# Building a Minibinder for Thioredoxin: Strand, Loop and Helix

The target is thioredoxin from Streptomyces, and the binder is an 81-residue minibinder.

Target sequence: MSLPSTRRFSKPRSPVLVAFGATWCGPCKQMEPILEDIAATYDGKAAVVRVDIDESPNTTRKYGIKSVPTHLMFRQGQKAGAQQGVTSKDTLVNLLDPLS

Starting binder sequence: ERRIDLPNIRLEITDNRSYIVTPDGRRLATFENRGRLTRSQVRDAFAAALAARGSDFAKARRQLREALRSLSDEEFEALFR

Predicted structure:
Amino acid sequence: MSLPSTRRFSKPRSPVLVAFGATWCGPCKQMEPILEDIAATYDGKAAVVRVDIDESPNTTRKYGIKSVPTHLMFRQGQKAGAQQGVTSKDTLVNLLDPLS
Amino acid sequence: ERRIDLPNIRLEITDNRSYIVTPDGRRLATFENRGRLTRSQVRDAFAAALAARGSDFAKARRQLREALRSLSDEEFEALFR
Repeated sequence: MSLPSTRRFSKPRSPVLVAFGATWCGPCKQMEPILEDIAATYDGKAAVVRVDIDESPNTTRKYGIKSVPTHLMFRQGQKAGAQQGVTSKDTLVNLLDPLS
Repeated sequence: ERRIDLPNIRLEITDNRSYIVTPDGRRLATFENRGRLTRSQVRDAFAAALAARGSDFAKARRQLREALRSLSDEEFEALFR
């Protein structure tokens, strides 16, 4: 039995930026246009997901989310970086794509 | 309107955003991009979002992964492209 030269995982998994927020969070709304801009810039290269923590007490337990906004970066399914608070596009891009 | 209904969540899909919603209408997550993403990138993005919600959504995460895997290429394109 032989396999092709590439394994079943023929493509590297792209990073995912997860932004935690809530409907009551004014500073989270400040981040929305920045997240939209990053999502457009990295279309096809990375994903951007906003997660609403409203009525979600178990979310804070797994990743220790104490405040919003908070941004987590995942690579290959694993948490690989975090940033707390309102921030700039450049800071999030450095989290998502540190060698760019 | 493009949609995937699963027992514990619903995925609502538009041209530039997708939403993970509970059956009673609570929006859990918003996926800000989707245009040129592959099936595995979509899977990874939703898995990260649901994993961030904790173990209460582990079943929903598995159901979504299987639903995405079972789509034909044509079905995936129709929903996500």

Structures and outcomes alike are computed predictions, and no experiment has yet tested them.

In the starting model, the binder's fourth strand (residues 28 to 32) pairs with the target strand running from Ala47 to Asp52. The loop that follows sits by the target's Asp43 and Gly44. The binder's first helix covers a greasy area around the target's Val16 and Phe20, and its end reaches the target's Asn58 and Thr59. Charge is mixed here: Glu32, Glu36, Asp43 and Glu55 are acidic, while Arg13 and Arg50 are basic.

## The pairing strand and the loop after it

What happens if two basic residues change together, Arg17Lys on strand 3 and Arg34Glu in the loop? Predicted affinity decreases sharply, and the baseline stays as it was. Arg17 had a salt bridge with the target's Glu36 and sat near its Arg50, while Arg34 lay loosely by its Asp43. The new model has no trustworthy pose, so its contacts can't be read. Glu34 would bring negative charge towards Asp43, a likely problem, but the pair isn't separated.

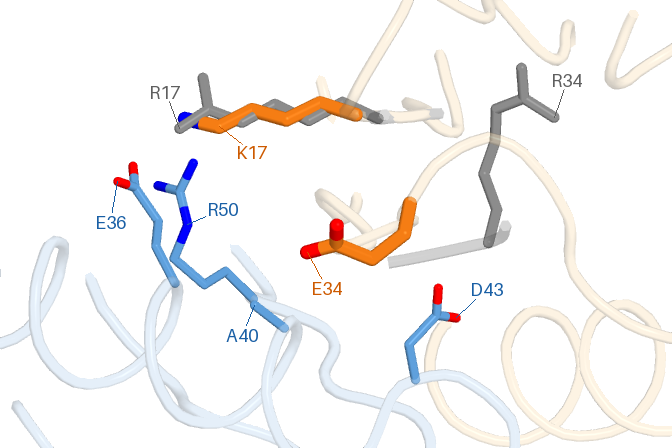
Arg17Lys and Arg34Glu laid onto the earlier pose, with old side chains gray, new ones orange, and the target's Glu36, Ala40, Asp43 and Arg50 blue. Only one of the repeated predictions is pictured each time, with dashes for its possible hydrogen bonds; the text counts only contacts that most of the models share.

Would a slightly larger greasy residue serve better in strand 4, through Ala29Val? This design comes out ahead in the prediction and becomes the baseline. Ala29 rested against the target's Val51; Val29 sits loosely near Val49 and Arg50 instead. Elsewhere, the binder's Leu37 now meets the target's Ala47. The direct contacts at position 29 don't obviously explain the gain.

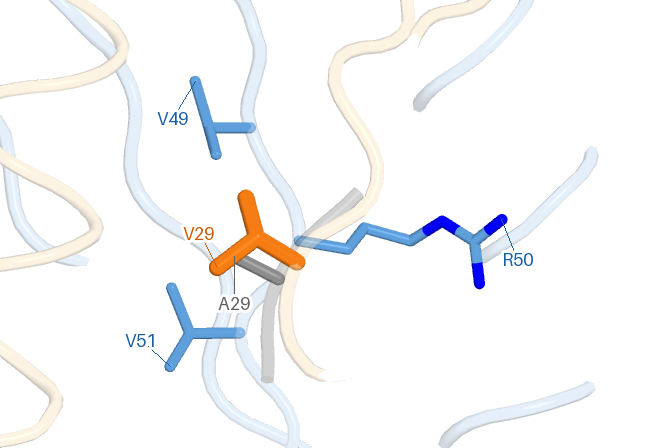
Ala29Val beside the target's Val49, Arg50 and Val51.

Can the strand's first residue and the loop's last arginine change at once, as Leu28Met and Arg36Ala? The design falls far behind in the prediction, so the baseline holds. Leu28 pairs with the target's Asp52 through its backbone. Arg36 hydrogen-bonds to Asp43 through its own backbone and lies against that residue. No reliable pose replaces these contacts. Alanine removes a positive charge beside Asp43, which may matter, though Leu28Met can't be cleared.

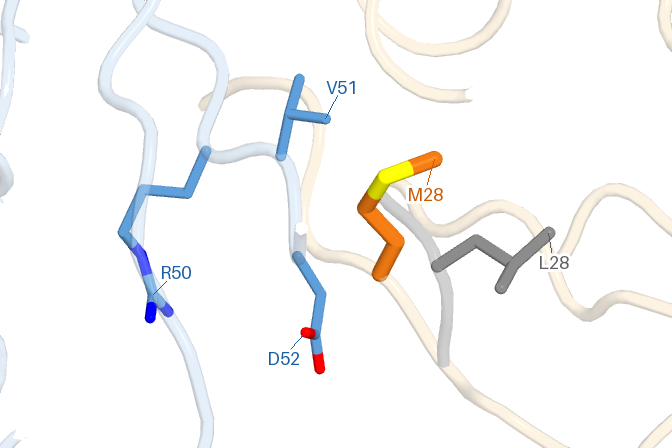
Leu28Met, laid onto the earlier pose, with the target's Arg50, Val51 and Asp52.

How does the loop take a ring in place of an amide, with Asn33His? Predicted affinity drops by a large margin, and the change is dropped. Asn33's side chain hydrogen-bonds to the backbone of the target's Ala39, Ala46 and Val48, and it also rests against Ala39 and Ala47. With histidine the model settles on no dependable pose, so the contacts leave the cause open.

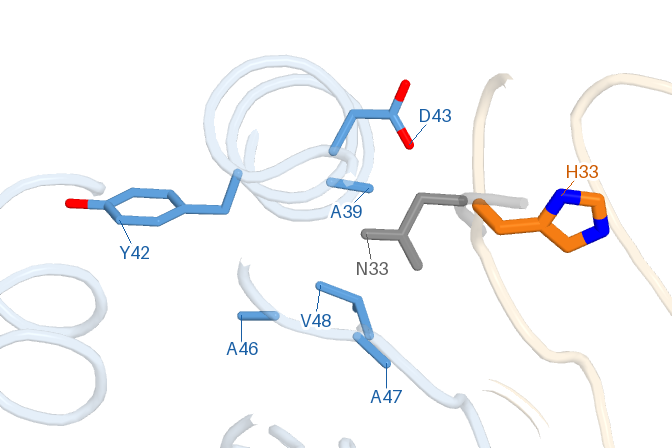
Asn33His near the target's Ala39, Tyr42, Asp43, Ala46, Ala47 and Val48.

What if Phe31Leu and Glu32Tyr arrive together at the end of the strand? Predicted affinity increases, and both changes join the baseline. Leu31 touches the target's Ala47 to Val49 only lightly, where Phe31 had rested against Ala47 and Val49. The binder's Glu32 had a salt bridge with the target's Arg50 but sat close to its Glu36, like charge to like. Tyr32 keeps the backbone pairing with Val48, hydrogen-bonds to the target's Glu32 and Arg50, and spreads over Leu35 and Glu36. An uncharged aromatic ring plausibly suits this mixed patch, but neither change is isolated.

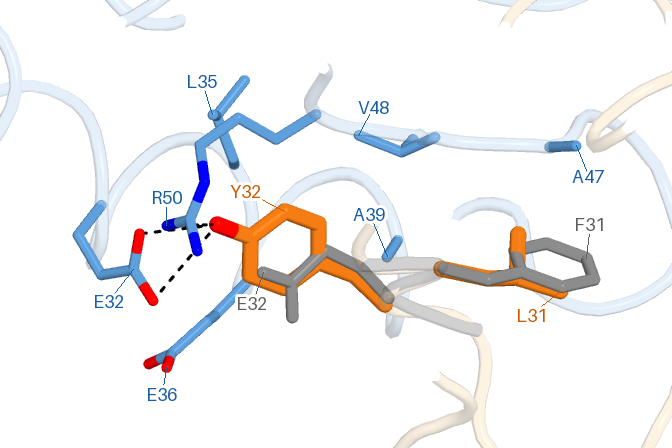
Phe31Leu and Glu32Tyr with the target's Glu32, Leu35, Glu36, Ala39, Ala47, Val48 and Arg50.

Does more grease help, with Val29Leu on the strand and Asp44Ile on the helix? It comes out far behind in the prediction, and the baseline is unchanged. Leu29 does settle against the target's Val49, and Ile44 against its Arg13. Meanwhile the binder's Arg36 loses its packing on Asp43, and Ala52 its packing on Tyr63. Replacing Asp44 removes a negative charge near Arg13, a possible cost, though the two changes remain entangled.

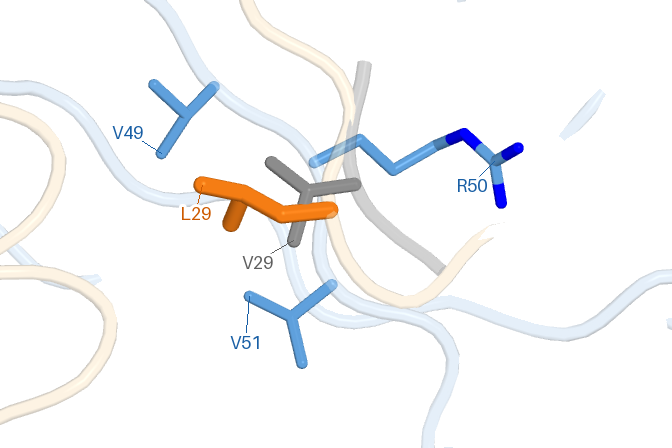
Val29Leu beside the target's Val49, Arg50 and Val51.

## The helix, its end and a distant loop

Is the long side chain at the helix end needed, or will Arg53Ser with Gly54Ser do? The prediction calls it level, and the baseline stays. Arg53 lay against the target's Val51, and its side chain hydrogen-bonded to the backbone of Asp52. Ser53 gives those up, but its backbone bonds to Ser56 and Thr59, and Ser54's backbone also reaches Thr59. These backbone contacts may offset the loss.

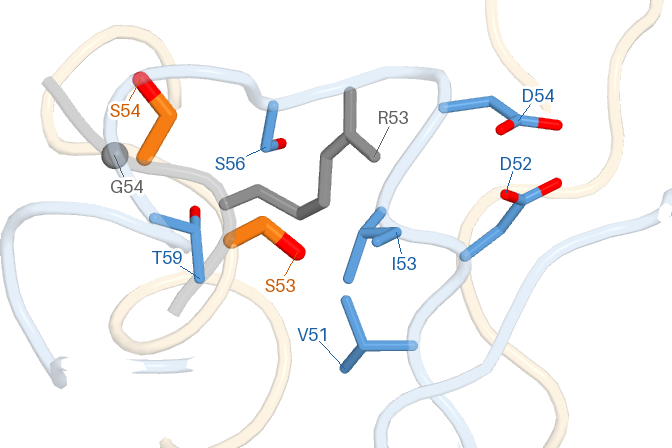
Arg53Ser and Gly54Ser with the target's Val51, Asp52, Ile53, Asp54, Ser56 and Thr59.

What do Gln41Arg and Ala51Gly do along the helix? Predicted affinity falls heavily, and neither change is kept. Gln41's side chain hydrogen-bonds to the target's Ser14 and to the backbone of Gly44; Arg41 swaps these for a salt bridge with Asp43. Ala51's backbone bond to Lys62 disappears too. The whole pose shifts, and the backbone bond from the binder's Gly35 to Asp43 goes with it. The new salt bridge apparently doesn't repay these losses, whichever change began them.

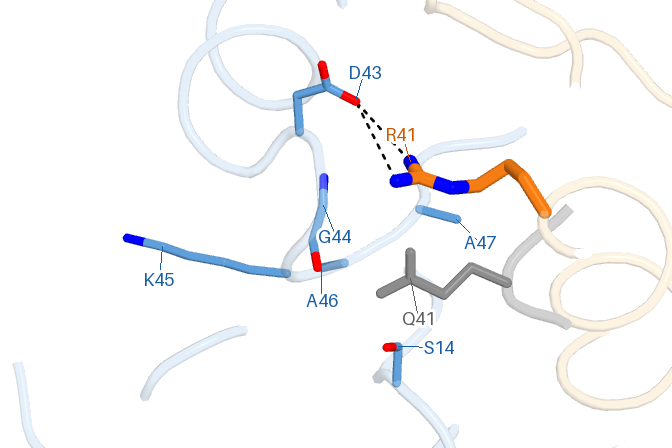
Gln41Arg with the target's Ser14, Asp43, Gly44, Lys45, Ala46 and Ala47.

Does a loop residue away from the target matter, as in Asp15Gly? The outcome is about even, and the baseline stands. Neither Asp15 nor Gly15 makes steady contact with the target. A few contacts elsewhere come and go, which fits a position with little direct role.

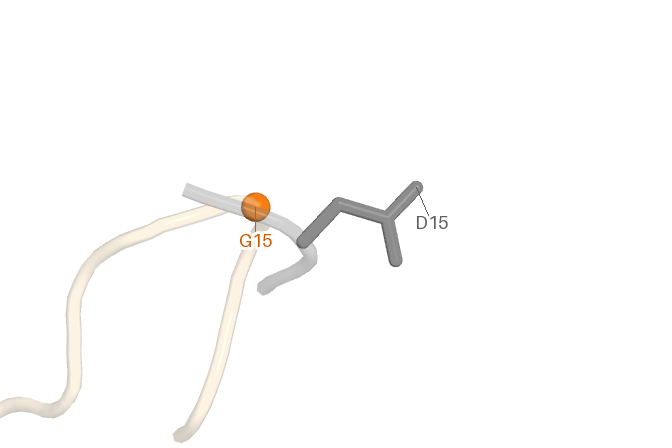
Asp15Gly, with no target residue close enough to be drawn.

## Strand, loop and helix in combination

Can the binder lose a charge and gain some bulk, with Arg26Gln and Val29Ile? Prediction puts this design on a par with the baseline, which is retained. Arg26 had a salt bridge with the target's Asp54, and Gln26 is merely nearby. Ile29 sits as loosely as Val29 did, now reaching Val51 as well. The binder's Ala52 gains a backbone bond to Thr59. The lost charge pair seems affordable in this company.

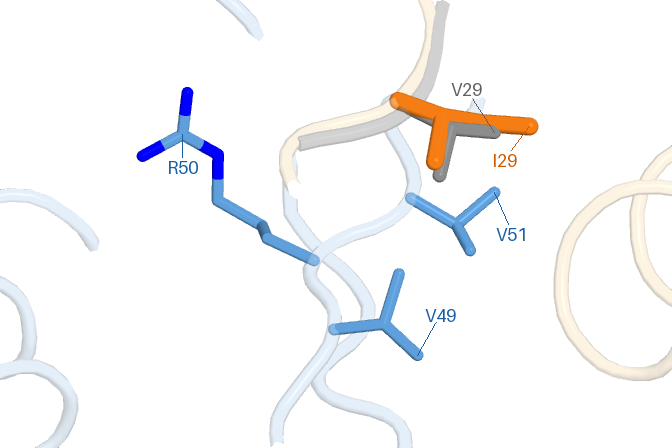
Val29Ile with the target's Val49, Arg50 and Val51.

What if the loop loses its side chain while the helix grows, through Asn33Gly and Ala52Val? There is no real change in predicted affinity, and the baseline carries on. Gly33 gives up Asn33's hydrogen bonds to the target's Asp43 and to the backbone of Ala39, Ala46 and Val48. Val52 rests against Phe20 and Phe74, where Ala52 met Phe20 and Tyr63. Added greasy contact may balance the lost polar bonds.

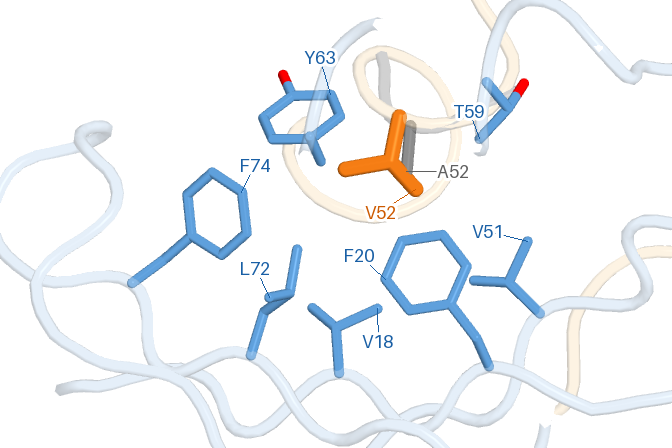
Ala52Val among the target's Val18, Phe20, Val51, Thr59, Tyr63, Leu72 and Phe74.

How does Asn33His fare when Ala48Ile comes with it? It moves ahead in the prediction, and both changes enter the baseline. His33 still loses the hydrogen bonds Asn33 made, keeping only light contact with the target's Asp43. Ile48, however, rests firmly against Val16 and Phe74, where Ala48 merely brushed Val16 and Val18. Filling this greasy area is a likely benefit. Asn33His failed alone, but on an earlier baseline, so the partner can't be given all the credit.

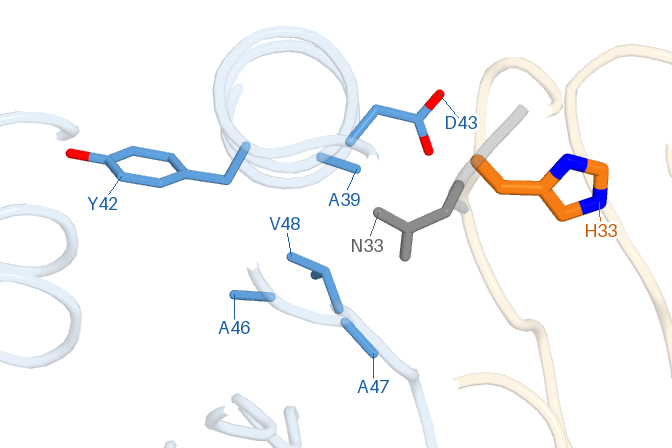
Asn33His with the target's Ala39, Tyr42, Asp43, Ala46, Ala47 and Val48.

## The start and middle of the helix

Can a close relative in shape replace the helix's glutamine, with Gln41Glu alone? Predicted affinity decreases greatly, leaving the baseline in place. Glu41 loses the hydrogen bonds to the target's Ser14 and the backbone of Gly44, hovering near Gly44 only. The pose shifts, and the binder's Arg34, Gly35 and Arg36 all lose their backbone bonds to Asp43. Loss of the neutral amide's bonds is the likely cost.

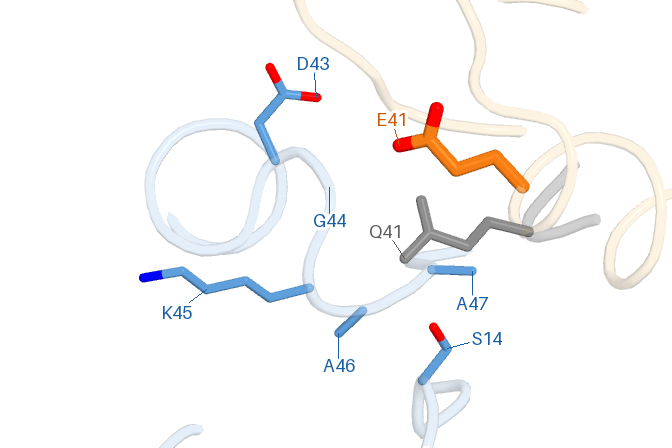
Gln41Glu with the target's Ser14, Asp43, Gly44, Lys45, Ala46 and Ala47.

Is there room for larger side chains, Ala45Leu and Ala51Glu? The design lands far behind in the prediction, and the baseline remains. Leu45 touches only the target's Val49, and lightly. Glu51 hovers near Lys62, Tyr63 and Gly77, without the backbone bond Ala51 made to Lys62. The pose moves, costing backbone bonds from Arg34 and Gly35 to Asp43. Added size probably crowds the helix, though which change does so is unclear.

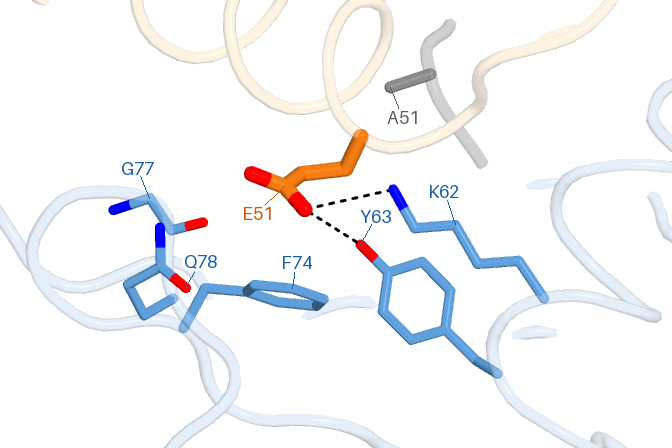
Ala51Glu with the target's Lys62, Tyr63, Phe74, Gly77 and Gln78.

## Back to the strand and loop

What follows from two polar amides, Arg26Gln and Leu31Gln? This one comes out behind in the prediction, so the baseline survives. Arg26 had a salt bridge with the target's Glu55, which Gln26 lacks. Gln31 still lies against Val49, but the loop's three backbone bonds to Asp43 vanish. A polar group probably suits Val49 less well than leucine, though the pair leaves this unproven.

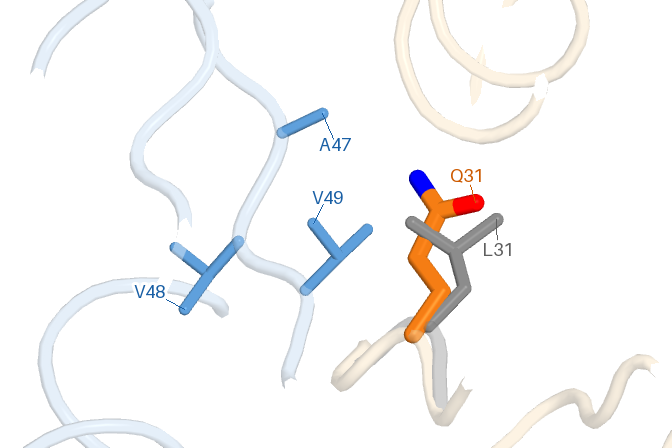
Leu31Gln with the target's Ala47, Val48 and Val49.

Do the side chains matter in Leu28Asn and Arg34Lys? Nothing much changes in the prediction, and the baseline is kept. Residue 28 still pairs with the target's Asp52 through its backbone. Lys34 keeps Arg34's contacts with Ala40 and Asp43, including its backbone bond to Asp43. Keeping the positive charge near Asp43 probably helps make the swap harmless.

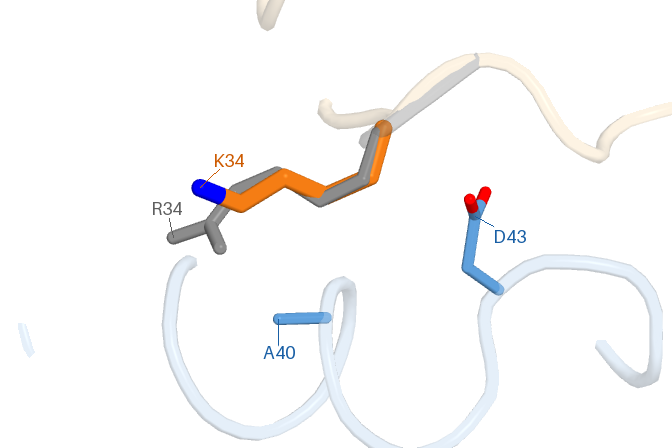
Arg34Lys with the target's Ala40 and Asp43.

Can the strand's acid return, as Tyr32Glu, alongside Ile48Val? The two designs are practically tied, and the baseline keeps its place. The binder's Glu32 regains the salt bridge with the target's Arg50 but again sits near Glu36, and Arg17 loses its salt bridge with the target's Glu32. Val48 holds on to Phe74 but not Val16. Charge attraction may roughly replace the ring's broad contact.

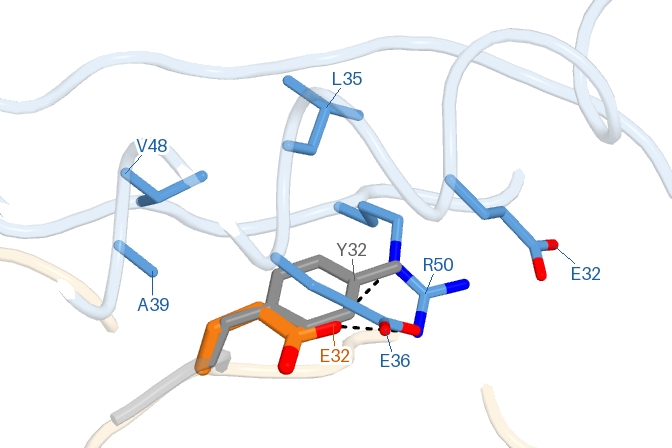
Tyr32Glu with the target's Glu32, Leu35, Glu36, Ala39, Val48 and Arg50.

## The helix face and the strand's approach

Would a big aromatic fit the helix, using Ala49Trp together with Ser55Gln? Predicted affinity plunges, and the baseline is untouched. Ala49 rests against the target's Val49, whereas Trp49 finds no steady contact. Residue 55 has none before or after. The pose shifts, and Leu31 loses Val49. Tryptophan is probably too large for this close-fitting spot.

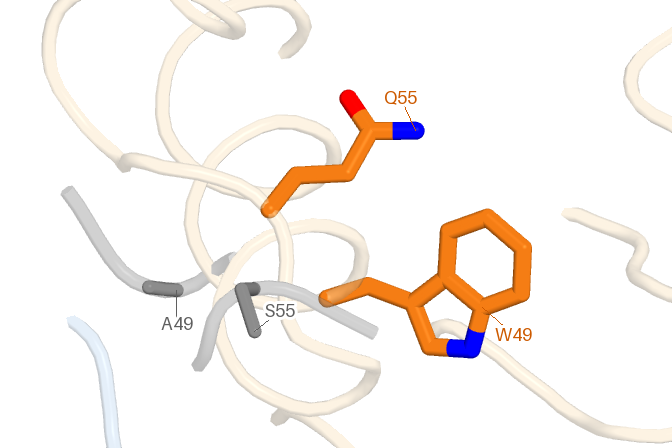
Ala49Trp and Ser55Gln, the old binder laid onto the new pose, with no target residue close enough to be drawn.

What do Arg27Tyr and Ile48Val add up to? They make no clear difference to the prediction, so the baseline stays. Residue 27 lies loosely near the target's Asp52 in either form. Val48 keeps Phe74 and loses Val16, and apparently remains greasy enough.

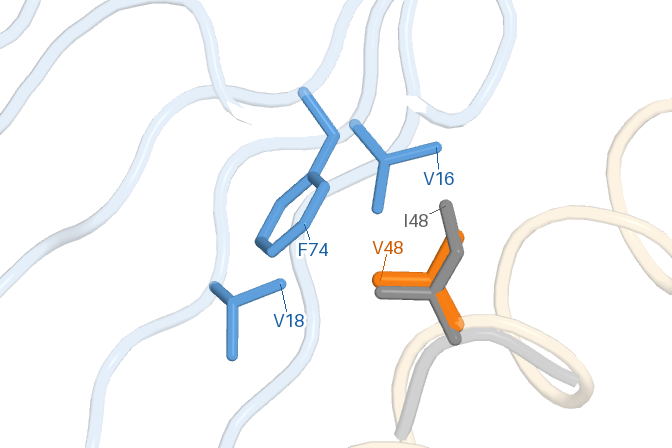
Ile48Val with the target's Val16, Val18 and Phe74.

## The whole interface

The overall best is therefore the baseline carrying Ala29Val, Phe31Leu, Glu32Tyr, Asn33His and Ala48Ile, and its predicted affinity is far above the starting design's.

Final binder sequence: ERRIDLPNIRLEITDNRSYIVTPDGRRLVTLYHRGRLTRSQVRDAFAIALAARGSDFAKARRQLREALRSLSDEEFEALFR

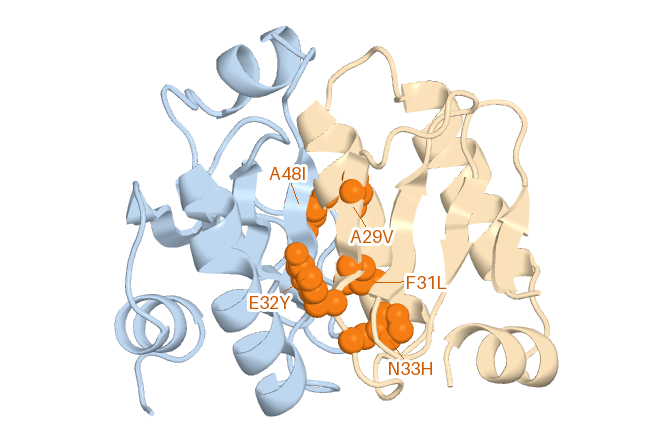
The whole final complex, target pale blue and binder pale orange, with the side chains that differ from the start as orange spheres.

## What this target wants from a binder

The predictions favor a strand whose residues 28, 30 and 32 pair by backbone with the target's Asp52, Arg50 and Val48. Side chains there have some freedom. Valine beats alanine at 29, and isoleucine seems tolerated. Leucine at 31 looks safer than glutamine. At 32, tyrosine and glutamate both serve, one by broad contact and the other by charge.

Around the target's Asp43, favor positive side chains at 34 and probably 36, and avoid adding acid. Arg17 suits the acidic pair Glu32 and Glu36. Position 33 depends on its surroundings, so histidine is best judged alongside its neighbors.

On the helix, keep Gln41: both replacements tried fare badly, one of them as the only change. Position 48 wants a greasy side chain, isoleucine or valine, against Phe74. Keep 49 and 51 as alanine, since designs that alter them fall far behind, though always with a second change present. Asp44 near Arg13 is also worth keeping, with the same doubt.